The target is a carbonic anhydrase/acetyltransferase-like protein of the isoleucine patch superfamily, possibly just one domain of it: MGFRVLEGARIVGNVRIGDGSSVWYNAVLRGDLEPIEIGRCSNIQDNCVVHTSRGYPVRVGDCVSVGHAAVLHGCIVADNVLIGMNSTILNGAVIGENSIVGAGAVVTSGKEFPPGSLIIGTPARAVRELSDEEIESIRDNARRYALLAHE

The starting design is a 92-residue helical minibinder: MLDEVERMGERVLRLLREGARDGVDEEEYRELMARAYALQEAAESREVRNVISYMKNALYYFRYKMGSPEERVRRVAEIARKYREVMARLRR

Modelled complex:
Amino acid sequence: MGFRVLEGARIVGNVRIGDGSSVWYNAVLRGDLEPIEIGRCSNIQDNCVVHTSRGYPVRVGDCVSVGHAAVLHGCIVADNVLIGMNSTILNGAVIGENSIVGAGAVVTSGKEFPPGSLIIGTPARAVRELSDEEIESIRDNARRYALLAHE
Amino acid sequence: MLDEVERMGERVLRLLREGARDGVDEEEYRELMARAYALQEAAESREVRNVISYMKNALYYFRYKMGSPEERVRRVAEIARKYREVMARLRR
């Protein structure tokens, strides 16, 4: 299957991307200071920035959707997470699996959120657990993007 | 499947403890990461895939020495506790 890179996207440095994943219009993945690893069936949407700091590589797991214009900087995003558009995840943060980060949220340095969290605000806080339906919707969204990118 | 996941998880925890301050051995990291990917591909339940994902992220965090040495030492304890809780739940 491989991964797809759409027009305008820039992938620089040590970046690994798993099968079925996609990097969309004008996104920038810059693994120059530390590596960036993107798992399987994940999507990095339009205008996203993924960058690293010394000691802070980026790992994005499987079935992750990174919404338009989000910034991932030196963080770990576990499997089946939805990162809301225009959100920012800072160095050392860990987003547990099956979570949603709300649009426009700012996850400050070093924050760690448990699995199944709804994470919103500036600074972001876990405000409740996700339902099974919400968790499944994350997976469905990632599948939709994988299909769109590889048609 | 759970026995294999538990065996891998115990190896991961040992590696993290040994490397918490100064970094984990790269060869062991690659072996455990490869094993984790293989087990995750074979897993049929979301809960099993998620615990494997948690261990993969822990391996990555320690391989690249994220945070401070003191933070990593504390994190190993938290990882071990959460791992034990999840495995106990899965075996019920």

The binder initially meets the target mainly through its third helix and the following loop. Binder Y60, Y61, Y64 and M66 cover a largely nonpolar patch formed by target P35, P57, V58 and I76, with the charged target residues E37, R59, E97 and E112 nearby. All structures and outcomes here are computed from modelled interfaces, and none is measured. Each variant is compared with the baseline, the best design up to that point.

## Position 14

How does R to E at position 14 alter the way the binder recognises the target? Predicted recognition is essentially unchanged. This position in the first helix makes no consistent contact with either side chain, which probably explains why reversing its charge matters so little. Binder N50 gains a hydrogen bond to target N98, without evident benefit. The baseline stays.

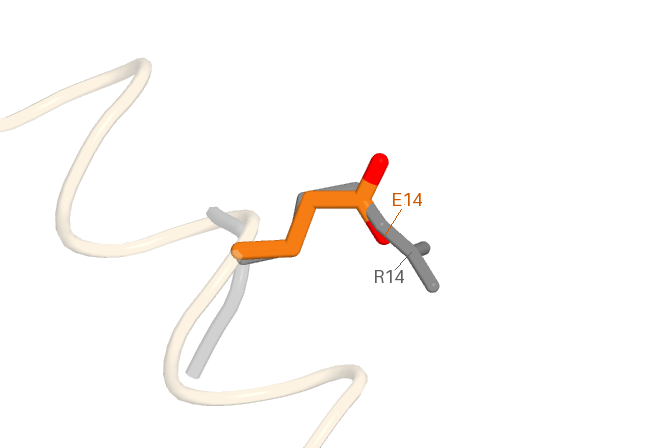
R to E at position 14, with the old side chain gray and the new one orange; target residues are blue in the close-ups, but none is near enough to appear here. Throughout, dashed lines are the polar contacts of just the one model drawn; a bond that most other predictions lack is treated as absent in the text.

## Position 75

Is R to A at position 75 an improvement over the baseline? No, it is predicted to be a step backward. Binder R75, in the fourth helix, forms a salt bridge with target E112. Alanine has neither the charge nor the reach to replace it, and the variant cannot be placed reliably on the target. The ion pair seems to help anchor the binder, and R75 stays.

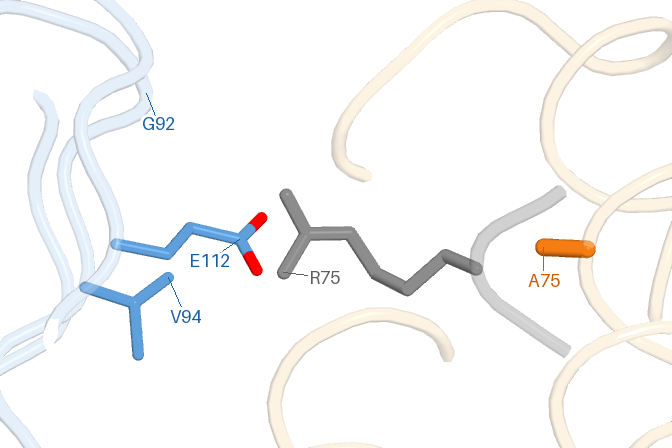
R to A at position 75, with target G92, V94 and E112.

## Positions 49 and 82

How does a variant with R to K at position 49 and K to R at position 82 fare? It fares about equally in the prediction. Both substitutions preserve positive charge, and neither position, in the third and fourth helices respectively, touches the target consistently before or after. The binder does shift: its Y37 trades target R59 for D79, and its K56 pairs with target E97, while its R46 leaves target I135 and its Y60 loses a hydrogen bond to the target backbone at V58. These changes apparently balance, and neither substitution is kept.

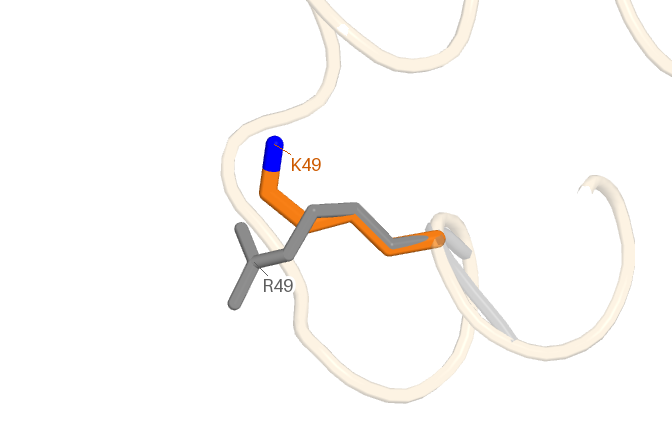
R to K at position 49, with the old binder laid onto the new pose and no target residue close enough to draw.

## Position 57

Is N to T at position 57 worth pursuing? Yes, it is predicted to bind far better. Binder N57, in the third helix, rests against target I76, whereas threonine only grazes I76, A78 and V94. A compact side chain with a methyl group may suit these nonpolar neighbours better than a polar amide does.

Elsewhere, binder R46 trades its packing on target I135 for a hydrogen bond to the backbone of L130, and binder Y37, K56 and Y60 rearrange much as in the previous variant. Since that variant gains nothing, the contacts alone do not explain so large an improvement. T57 joins the baseline.

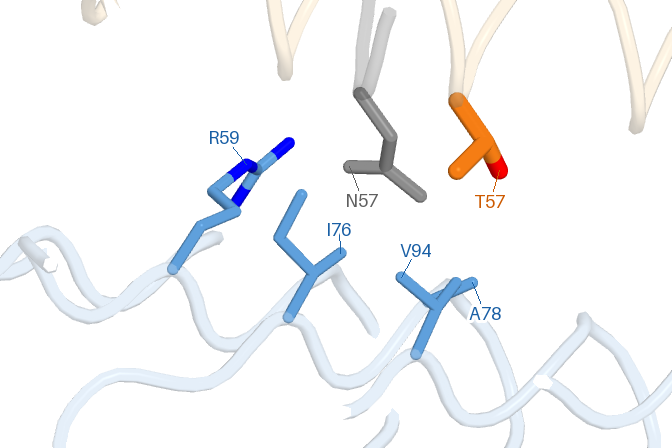
N to T at position 57, with target R59, I76, A78 and V94.

## Position 60

What does Y to F at position 60 do to recognition? Recognition is predicted to improve. In the baseline, this third-helix tyrosine leans on target R59 and hydrogen-bonds to it. Phenylalanine gives up that bond but lies against target E37, P57, V58, R59 and I76. Removing the hydroxyl plausibly lets the ring settle onto nonpolar groups, including the carbon stems of the charged residues.

The binder also shifts, bringing its Y29 onto target E37 and its R30 onto target R16, while its Y37, Q40 and R46 lose hydrogen bonds. F60 is carried forward.

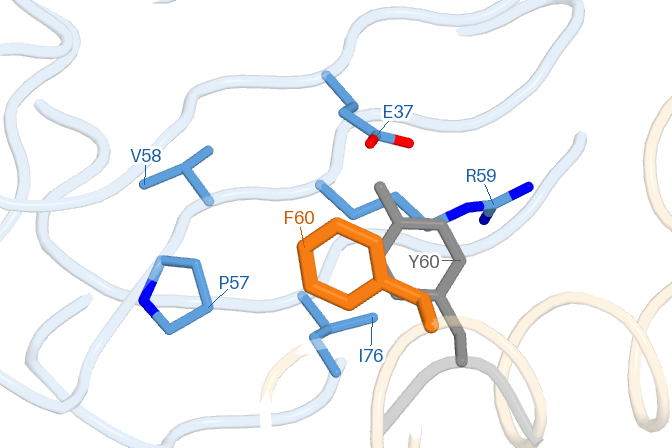
Y to F at position 60, with target E37, P57, V58, R59 and I76.

## Positions 46 and 66

Does combining R to E at position 46 with M to L at position 66 improve on the baseline? Yes, the prediction is an improvement. Binder R46, early in the third helix, now lies against target D132 and I135 and forms a salt bridge with D132. Glutamate instead pairs with target R139 and hydrogen-bonds to N98, though it comes close to the similarly charged E136. In the binder's loop, leucine covers target P57 and I76 just as methionine does.

The new polar partners may help, as may leucine's less flexible shape, but neither substitution is tested alone. Both enter the baseline.

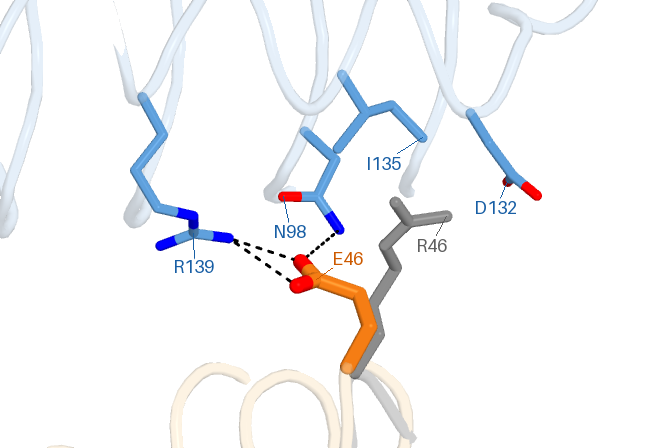
R to E at position 46, with target N98, D132, I135 and R139.

## Positions 26 and 60

How do E to L at position 26 and F to L at position 60 fare together? They fare far worse in the prediction, with no dependable binding arrangement. Binder E26, in the second helix, forms a salt bridge with target R16 that leucine cannot make. At position 60, leucine stays hydrophobic but lacks the broad ring that spans target P57, R59 and I76. This variant cannot separate the effects, and both substitutions are dropped.

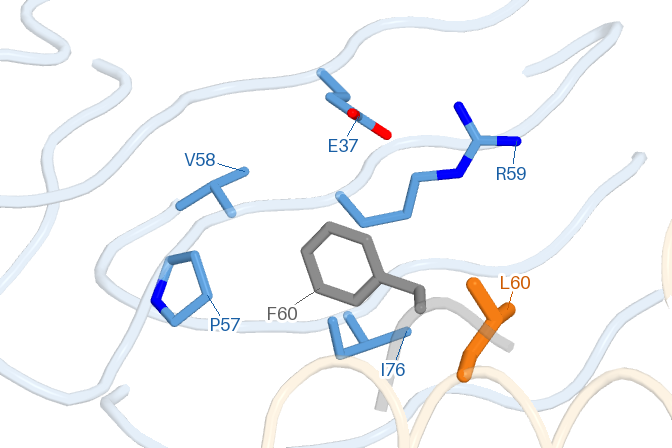
F to L at position 60, with target E37, P57, V58, R59 and I76.

## Positions 56 and 60

Is the variant with K to H at position 56 and F to I at position 60 worth pursuing? No, it is expected to bind far worse. Binder K56, in the third helix, forms salt bridges with target D62 and D79 despite the nearby positive charge of R59. Histidine is shorter and mostly neutral, while branched isoleucine is a poor match for the flat ring of F60. Either could explain why no convincing pose emerges, and the baseline stands.

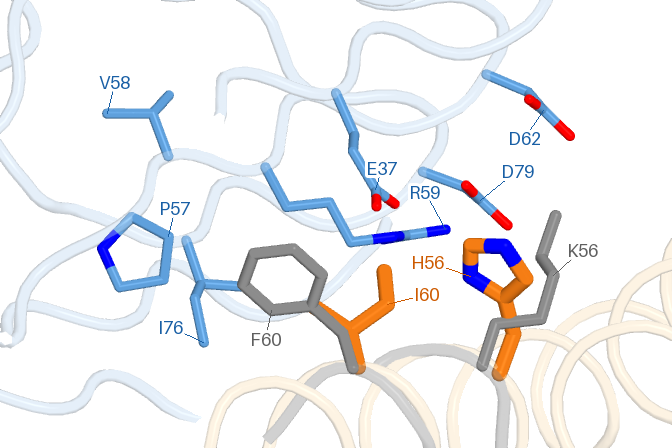
K to H at position 56 and F to I at position 60, laid onto the baseline's pose, with target residues including P57, R59, D62, I76 and D79.

## Positions 50 and 64

How do N to Y at position 50 and Y to R at position 64 change recognition? Predicted recognition worsens sharply, and the binder's placement becomes uncertain. Both sit in the third helix. Binder N50 hydrogen-bonds to target N98, where tyrosine may be too bulky. Binder Y64 covers target P35, E37 and P57 and hydrogen-bonds to E37; arginine might pair with that acid but would sacrifice aromatic packing on the prolines. The blame cannot be divided, and neither is kept.

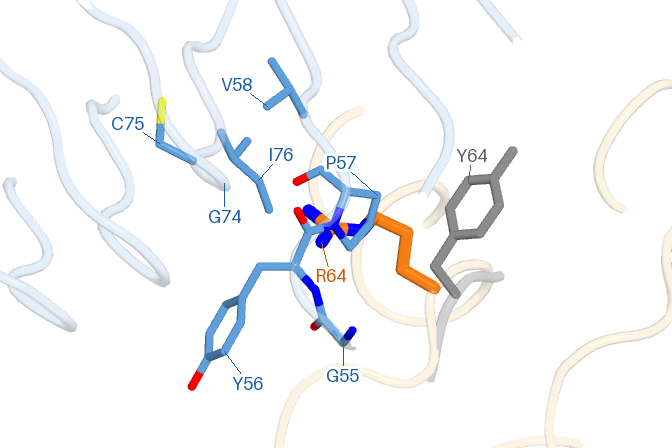
Y to R at position 64, laid onto the baseline's pose, with target residues including G55, P57, V58 and I76.

## Position 53

Does S to N at position 53 improve on the baseline? No, it is a large predicted step backward. Binder S53, midway along the third helix, sits against target D79 and E97 and hydrogen-bonds to D79. With asparagine, the model finds no trustworthy pose. An amide can also donate hydrogen bonds, so its greater size or different geometry is the likelier problem. S53 stays.

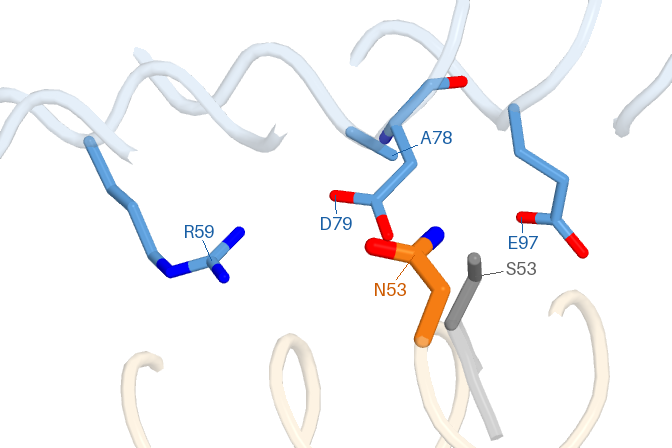
S to N at position 53, with target R59, A78, D79 and E97.

## Leucine at position 60

How does F to L at position 60 fare alone? It fares far worse in the prediction, again without a reliable pose. Hydrophobicity alone seems insufficient to replace the ring's fit against target P57, V58, R59 and I76. This substitution is enough to account for the earlier paired loss, leaving the effect of leucine at binder position 26 unknown. F60 stays.

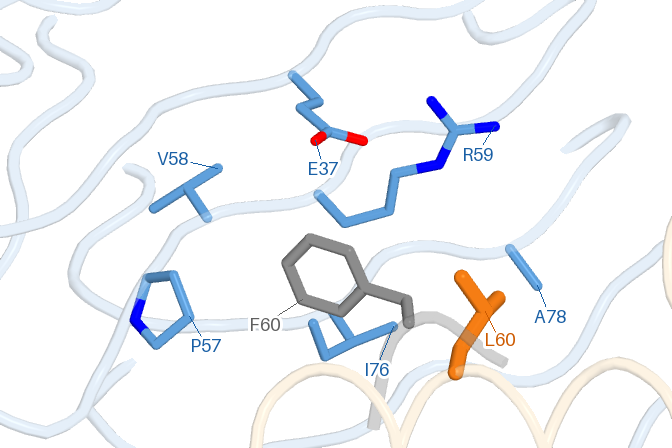
F to L at position 60, with target E37, P57, V58, R59, I76 and A78.

## Tryptophan at position 60

Is F to W at position 60 worth pursuing? No, it is predicted to bind worse, though the loss is milder than with leucine. Tryptophan keeps the packing on target P57, V58, R59 and I76 and hydrogen-bonds to E37. Binder Y37 gains a hydrogen bond to target D62 and binder Y61 reaches target I76, but binder Y29 loses its hold on target E37 and binder R30 its packing on R16. The larger ring may preserve the local fit at the second helix's expense. The baseline keeps phenylalanine.

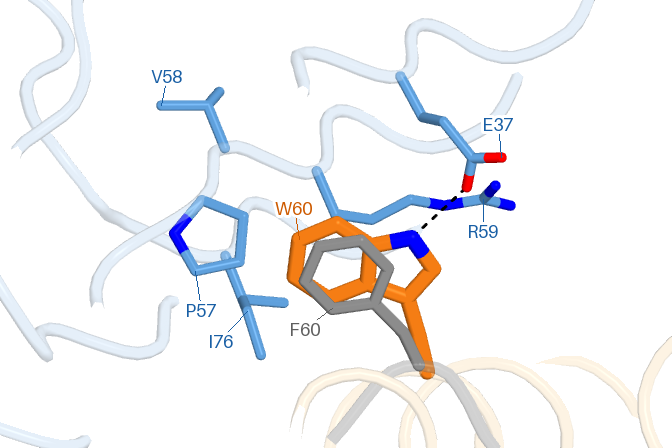
F to W at position 60, with target E37, P57, V58, R59 and I76.

## Position 41

How does E to H at position 41 affect recognition? Predicted recognition stays about the same. Binder E41, in the second helix, only brushes target R40, and histidine makes no lasting contact. Opposite charges this loosely associated apparently contribute little. The substitution is not adopted.

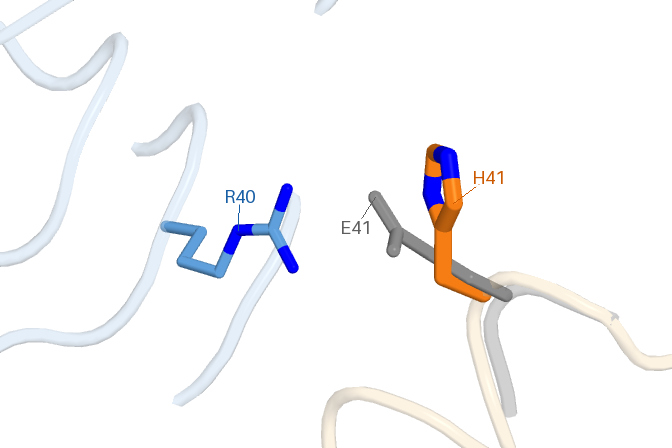
E to H at position 41, with target R40.

## Tyrosine at position 56

Is K to Y at position 56 an improvement? No, the prediction is a major step backward, with no well-defined pose. Tyrosine removes the positive charge beside target R59, but it cannot form lysine's salt bridges with target D62 and D79, and its ring may crowd them. K56 stays.

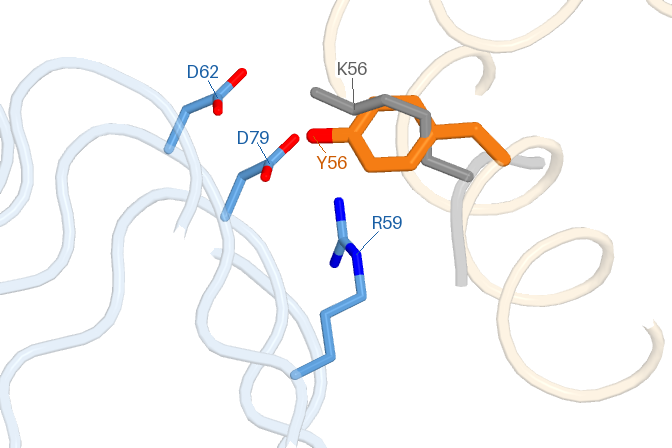
K to Y at position 56, laid onto the baseline's pose, with target R59, D62 and D79.

## Glutamate at position 56

How does K to E at position 56 fare against the baseline? It fares far worse in the prediction. Glutamate forms a salt bridge with target R59, but the bridges to D62 and D79 are gone. The binder shifts, its Y37 reaching target R16 and E37 while its Y29 and R30 lose their packing there, and its R49 nears the like charge of target R40. Together with the tyrosine result, this suggests that satisfying the aspartates matters more than accommodating R59. K56 is retained.

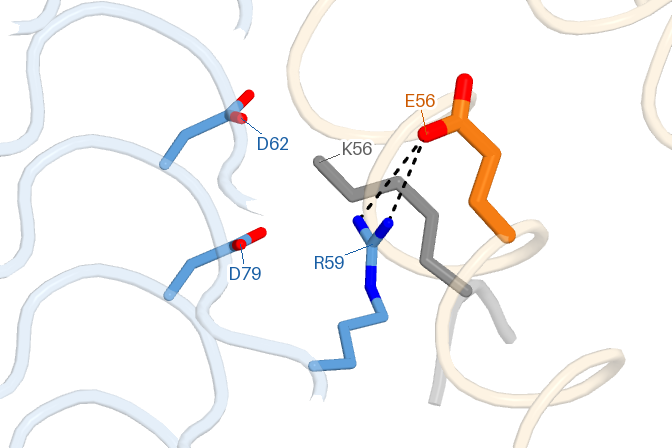
K to E at position 56, with target R59, D62 and D79.

## What the target wants

The best design carries N to T at position 57, Y to F at position 60, R to E at position 46 and M to L at position 66. It is predicted to bind far better than the starting design, with a confidently modelled interface.

Its sequence is: MLDEVERMGERVLRLLREGARDGVDEEEYRELMARAYALQEAAESEEVRNVISYMKTALFYFRYKLGSPEERVRRVAEIARKYREVMARLRR

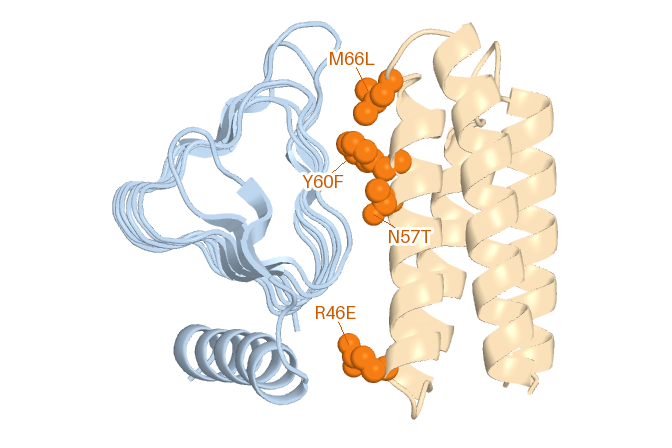
The final complex, with the target pale blue, the binder pale orange and the side chains that differ from the start as orange spheres.

The predictions favor a nonpolar core with well-matched polar partners around it. At binder position 60, phenylalanine suits the surface around target P57, V58, R59 and I76 better than tyrosine or tryptophan, and far better than leucine. Position 57 strongly favors compact threonine over asparagine. Binder Y64 and L66 extend the core, though neither is tested alone.

Around that core, the predictions favor a long positive side chain at binder position 56 for target D62 and D79, a small hydrogen-bond donor at 53 for D79, and arginine at 75 for E112. Binder E46 with target R139, N50 with N98 and E26 with R16 are plausible supports whose separate value is unknown. The substitutions tried at binder positions 14, 41, 49 and 82 make little difference. The changes to avoid, on these predictions, are losing the ring at 60, enlarging the serine at 53, and removing the positive charge at 56 or 75.